# Nanobody design against DPANN adenosylmethionine decarboxylase

The target was adenosylmethionine decarboxylase from the DPANN group, possibly a single domain of it.

Target sequence: MKVKKIHGKGNHLIVDAVDVNSKILDDKRFIKNFLKELPKVVEMHTLTRPKVIRATPKEYDTGGITGFVILSESNISIHTYPQEGKFYLDLFSCMEFNVDKAMSYIKEKFQLKNFKKSLLKRGNY

Starting nanobody (the binder, numbered sequentially): QVQLVETGGGLVQAGGSLRLSCAASGNIDSIYRMGWFRQAPGKQRELVAAIYLGGSTNYADSVKGRFTISRDNTKGSVYLQMNSLKPEDTAVYYCAARAPISSGKNVTYWGRGTQVTVSS

Predicted starting complex, target first:
């Protein structure tokens, strides 16, 4: 019996952004809509509606938005820090996706000027 | 710079209602949170209610169901409708706005405060 080698190869896009507009980082509806649209940009199917919460709802001077969306073979998370003008975004996928298209969309929606992008390969030797 | 001015405070009987108003002026386009705090004599200033861009709100447990924060979408105005007032709601009420002043720095601007006194 021949056994085909099945292996998942993942891409993990990491975006650390600073100098971002605090108004959009603190806008729960904006973040939810962003998590609805980014999967479409990279041609991925969502399994659930995005879960978006205010991380420290009793804090006035601190806190931000945490969001997560589950995709067929992927997930996207975002953590915003409006008081620092920054966010951390992770897009992990078990398959290849158009990283340049994702980055173009992220840069446009957040008006990015100052960020660090990292792309990690998963499951490769 | 942001300036905040509260109105609508006063004396009211327990069980009564008041509506506080806060007008913001100056660089109001930068504001990303607005809220109401209160401070009773001898106590620390506490958050009463906050309103965020996109319309979500947050309330202190002691005022949930009695107080409603709202915001004028066209101006930096914020309001606090206070119903079913209790003597323990007696305090100076302060309007607050949070906004950036430079890269990576954010501040809370405060109004002068308005007295709310609830008699039994």

All structures and binding effects here were computed and would need experiments to confirm them.

## 1. Gly35 to Thr, Tyr52 to Thr, Asn58 to Arg

In the binder, Gly35 of CDR1 grazed target Tyr60. In CDR2, Tyr52 rested against target Arg54, and Asn58 against target Pro57, hydrogen bonding to its backbone. For binding, these mutations were predicted to be highly detrimental. No reliable pose emerged, and the starting design was kept. Arg58 may have been repelled by target Lys58, though either threonine could also have been responsible.

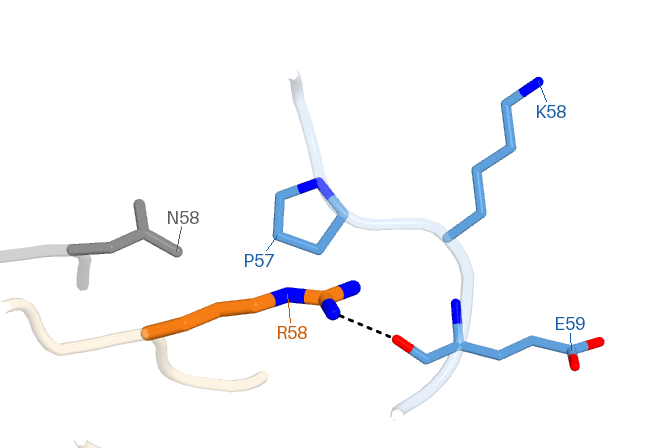
Asn58 to Arg near target Pro57, Lys58 and Glu59, with the old side chain gray, the new one orange and target residues blue. These views use one predicted model apiece and draw its polar contacts as dashes; the text follows the consensus of the predictions, so the two can differ.

## 2. Leu53 to Ser, Ser103 to Thr, Val107 to Thr

Leu53 of CDR2 lay against target Lys23 and Asp27. In CDR3, Ser103 hydrogen bonded to target Asp19, while Val107 made no lasting contact. Modelling indicated improved binding, making this the best design so far. Ser53 hydrogen bonded to the Lys23 backbone and added contact with target Asp26. Thr103 only brushed Asp19, and Thr107 remained uninvolved. A small hydroxyl plausibly suited the charged patch, although its contribution was not isolated.

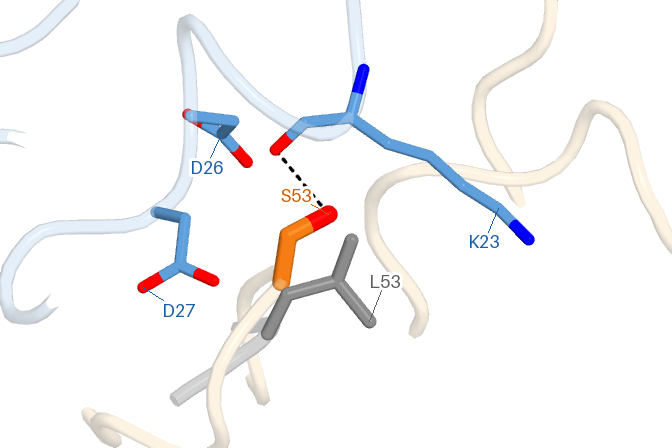
Leu53 to Ser beside target Lys23, Asp26 and Asp27.

## 3. Tyr32 to Gly, Asn58 to Ile, Thr108 to Asn

Tyr32 of CDR1 covered target Ser22, Lys23, Asp26 and Pro82, and Asn58 bonded to the target's Pro57 backbone. Thr108 of CDR3 touched target Tyr60 and hydrogen bonded to Asp61. Carrying these mutations, the binder was expected to interact far more weakly than the best design so far. The variant lacked a dependable pose and was dropped. Losing the broad tyrosine ring was one likely cause.

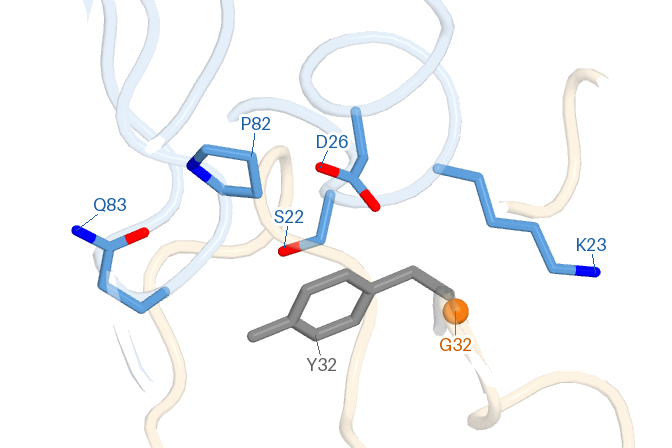
Tyr32 to Gly, overlaid on the earlier pose, with target Ser22, Lys23, Asp26 and Pro82.

## 4. Ser53 to Lys, Ala96 to Leu

Ser53 sat against target Lys23, Asp26 and Asp27. Ala96 of CDR3 touched target Tyr60 and hydrogen bonded to it through its own backbone. The predicted effect on binding was severely harmful. The variant could not be placed with confidence and was discarded. Leucine may have crowded Tyr60, and lysine faced a like charge in Lys23 despite the nearby aspartates.

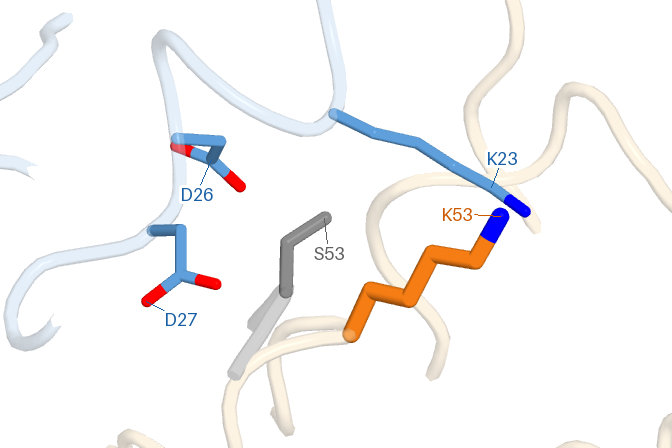
Ser53 to Lys, overlaid on the earlier pose, with target Lys23, Asp26 and Asp27.

## 5. Ile31 to Trp, Arg33 to Trp

In CDR1, Ile31 skimmed target Lys23. Arg33 formed a salt bridge with target Asp26 and hydrogen bonds with Tyr60, Thr62 and Gly63, while lying near the like-charged Arg54. The calculation gave greatly impaired binding. The pose was uncertain, and neither mutation was kept. Tryptophan probably could not replace arginine's charge and multiple hydrogen bond donors.

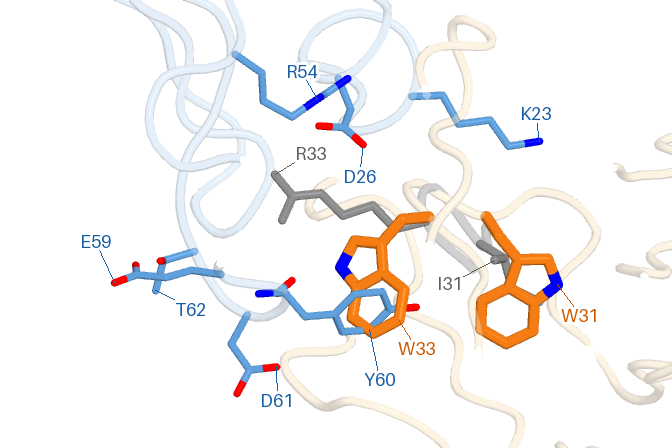
Arg33 to Trp and Ile31 to Trp, overlaid on the earlier pose, with target Lys23, Asp26, Arg54 and Tyr60.

## 6. Ser53 to Ile, Asn106 to Thr

Ser53 bonded to the target's Lys23 backbone, and Asn106 of CDR3 leaned on target Gln83. With these mutations, the modelled interaction was stronger, and the variant became the best design so far. Thr106 added a hydrogen bond to the Gln83 backbone. Ile53 touched Lys23 and Asp27 without serine's bond, and binder Ser56 lost its bond to target Arg54. The gain at position 106 may have outweighed these losses.

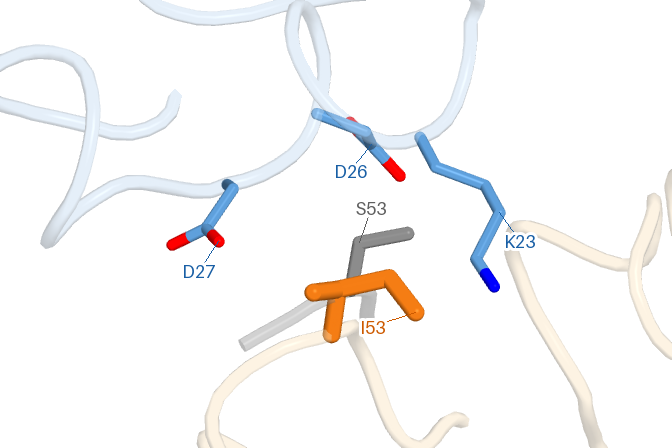
Ser53 to Ile beside target Lys23, Asp26 and Asp27.

## 7. Arg33 to Ser, Arg98 to Ala

Arg33 paired with target Asp26. Arg98 of CDR3 lay on target Tyr60 and held Asp61 through a salt bridge and a hydrogen bond to its backbone. As far as binding went, the pair of mutations was predicted to be very damaging. No trustworthy pose was found, and both arginines were retained. The short, neutral replacements presumably left both aspartates without partners.

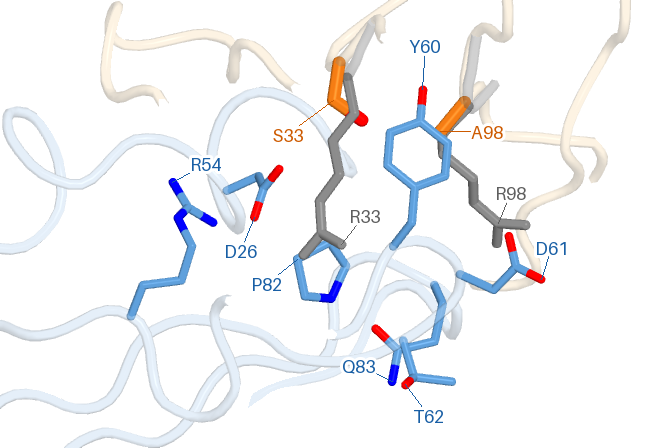
Arg33 to Ser and Arg98 to Ala, overlaid on the earlier pose, with target Asp26, Tyr60 and Asp61.

## 8. Ile53 to Ser, Asn58 to Phe

Ile53 touched target Lys23 and Asp27, and Asn58 still bonded to the target's Pro57 backbone. The computed result was improved binding, giving a new best design so far. Phe58 spanned target Pro57 and Lys58, while Ser53 regained contact with Asp26. Binder Tyr52 also reached Asp26, and Ser56 recovered its bond to target Arg54. The flat ring probably suited the proline and the lysine's hydrocarbon stem, but the two mutations were not separated.

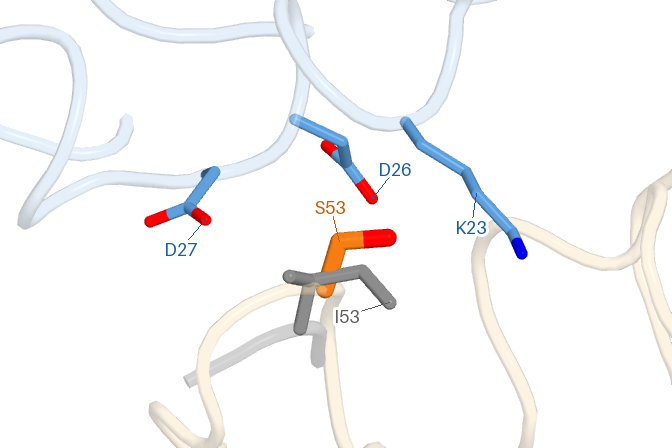
Ile53 to Ser beside target Lys23, Asp26 and Asp27.

## 9. Asp29 to Gln, Arg33 to Tyr

Asp29 of CDR1 hydrogen bonded through its backbone to target Lys23, and Arg33 linked target Asp26 to the loop around Tyr60. This binder was predicted to engage the target much more weakly than the best design so far. Its placement was unreliable, and it was set aside. Like tryptophan, tyrosine lacked the charge to pair with Asp26, a possible reason for the loss.

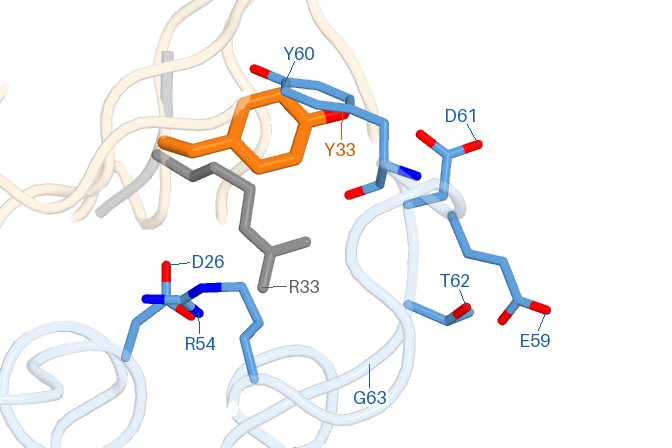
Arg33 to Tyr, overlaid on the earlier pose, with target Asp26, Tyr60, Thr62 and Gly63.

## 10. Ser30 to Thr, Gly104 to Leu

Ser30 of CDR1 had marginal contact with target Lys23, as did Gly104 of CDR3 with target Gln83 and Glu84. For binding, the mutations were computed to be strongly unfavorable. The variant had no convincing pose and was not kept. Such light contacts did not explain the result, though replacing glycine might have distorted CDR3.

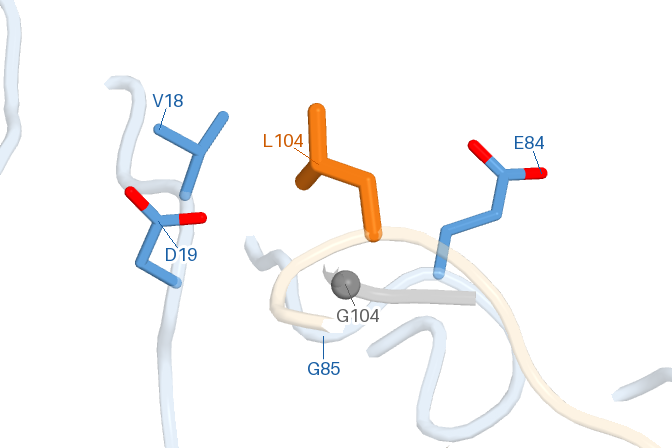
Gly104 to Leu, overlaid on the earlier pose, with target Val18, Asp19, Glu84 and Gly85.

## 11. Arg33 to Ser, Tyr52 to Phe, Phe58 to Arg

Arg33 and Tyr52 both met target Asp26, with Tyr52 also against Arg54. Phe58 covered target Pro57 and Lys58. Modelling pointed to heavily impaired binding. The pose was unresolved, and the variant was dropped. It removed a salt bridge and a hydroxyl and put positive charge beside a lysine, any of which could have contributed.

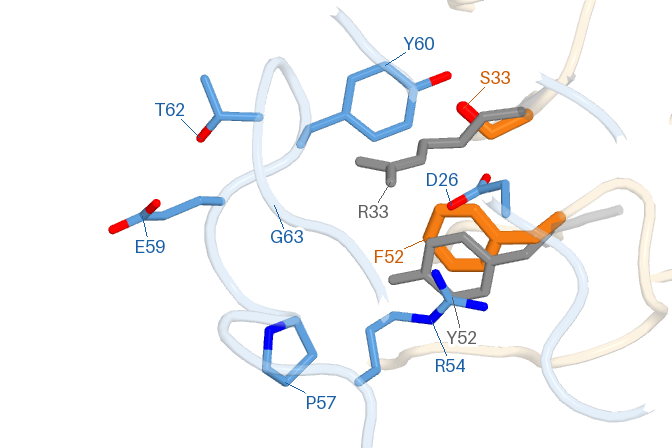
Arg33 to Ser and Tyr52 to Phe, overlaid on the earlier pose, with target Asp26, Arg54 and Tyr60.

## 12. Ile31 to Met, Tyr52 to His

Ile31 lay at the edge of target Lys23, and Tyr52 against target Asp26 and Arg54. Carrying both mutations, the binder had a far weaker predicted interaction than the best design so far. No firm pose was obtained, and neither was adopted. Histidine's smaller ring may have covered Arg54 poorly, or Ile31 may have supported the shape of CDR1.

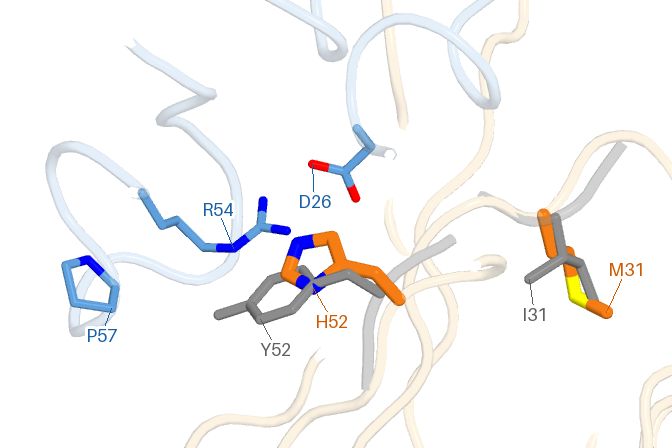
Tyr52 to His and Ile31 to Met, overlaid on the earlier pose, with target Asp26, Arg54 and Pro57.

## 13. Met34 to Val, Arg98 to Val

Met34 of CDR1 grazed target Tyr60, while Arg98 lay on Tyr60 and paired with target Asp61. The expected effect on binding was highly detrimental, so the variant was discarded. Val34 still grazed Tyr60, and Val98 kept Tyr60 but lost Asp61. Binder Thr106 and Thr108 lost their bonds to target Gln83 and Asp61. New contacts from binder Tyr32, Ser53 and Ser56 to target Gln83, Asp26 and Lys28, respectively, apparently could not compensate. This suggested that nonpolar contact at position 98 was insufficient.

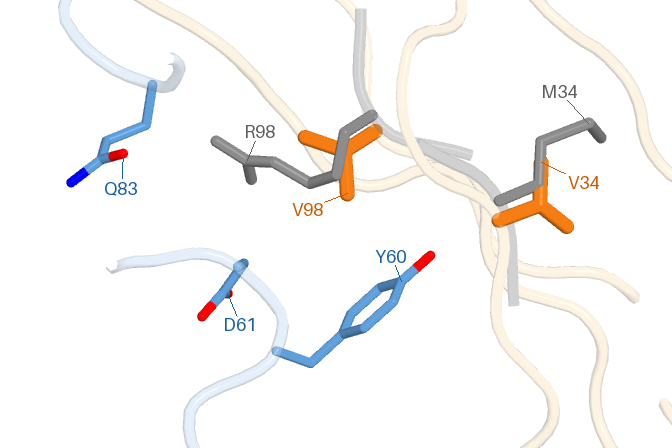
Arg98 to Val and Met34 to Val near target Tyr60, Asp61 and Gln83.

## 14. Ile31 to Gly, Ala97 to Gly

Ile31 made only glancing contact with target Lys23, as did Ala97 of CDR3 with target Tyr60. The calculation showed sharply impaired binding. The pose was doubtful, and the variant was not carried forward. The contacts offered little explanation, but the glycines may have loosened the loops bearing Arg33 and Arg98.

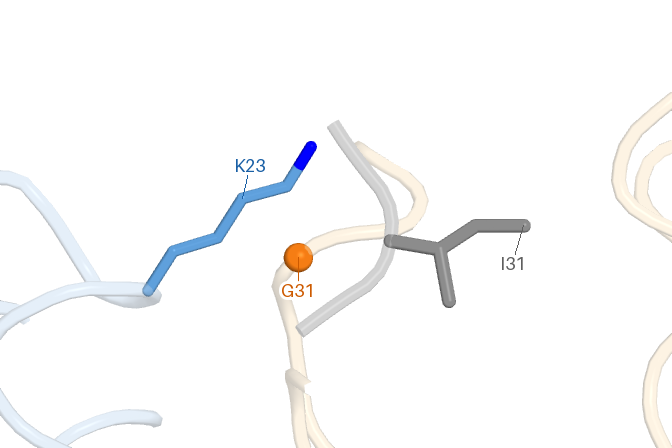
Ile31 to Gly near target Lys23.

## 15. Tyr52 to Gln, Ser53 to Thr, Ala96 to Ile

Tyr52 touched target Asp26 and Arg54, Ser53 lay against target Lys23, Asp26 and Asp27, and Ala96 adjoined target Tyr60. With these mutations, the modelled interaction fell far below that of the best design so far. The variant had no credible pose and was dropped. Since position 53 had accommodated isoleucine, losing the ring at 52 or adding bulk at 96 seemed the likelier cause.

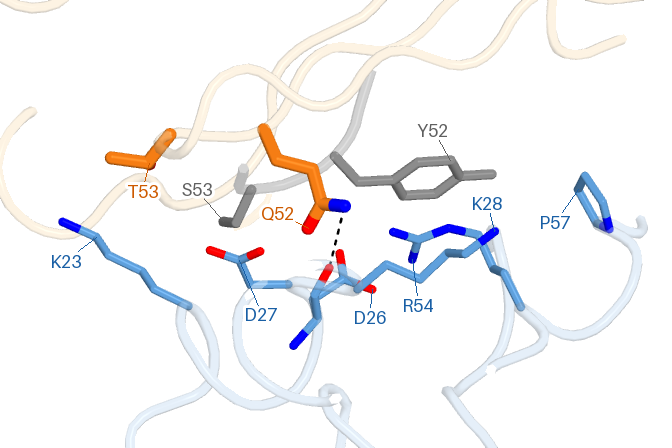
Tyr52 to Gln and Ser53 to Thr, overlaid on the earlier pose, with target Lys23, Asp26, Asp27 and Arg54.

## Final design

Variant 8 was the best overall, with a confidently modelled interface and far better predicted binding than the start. It carried Leu53 to Ser, Asn58 to Phe, Ser103 to Thr, Asn106 to Thr and Val107 to Thr.

Final sequence: QVQLVETGGGLVQAGGSLRLSCAASGNIDSIYRMGWFRQAPGKQRELVAAIYSGGSTFYADSVKGRFTISRDNTKGSVYLQMNSLKPEDTAVYYCAARAPISTGKTTTYWGRGTQVTVSS

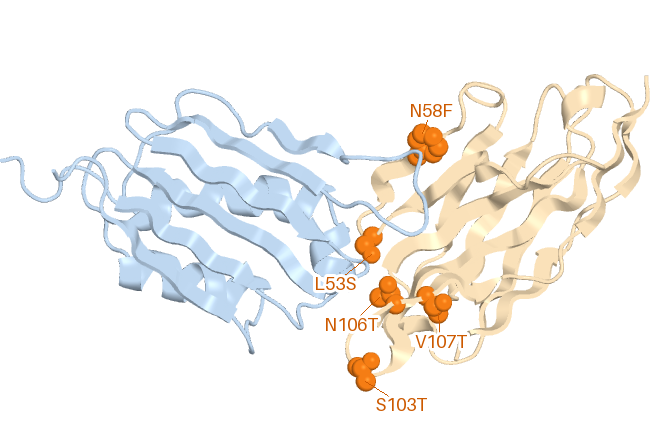
The final complex, with the target pale blue, the binder pale orange and side chains that differ from the start as orange spheres.

## What the target wants from a binder

The predictions favored arginines at binder positions 33 and 98, paired with target Asp26 and Asp61. Both also flanked target Tyr60, along with binder Gly35, Phe37, Leu47, Ala50 and Ala96. Aromatic rings were favored at position 32 against target Ser22, Lys23, Asp26 and Pro82, at 52 against Asp26 and Arg54, and at 58 against Pro57 and Lys58. Small hydroxyl side chains suited positions 56, 106 and 108, bonding to target Arg54, Gln83 and Asp61. Position 53 ended as serine but also tolerated isoleucine.

The predictions argued against replacing either arginine or the tyrosines at 32 and 52, enlarging Ala96, or placing positive charge at 53 or 58. Variants that altered lightly contacting residues such as Ile31 and Gly104 also fared poorly. Because every variant combined mutations, these preferences remained inferences about individual positions.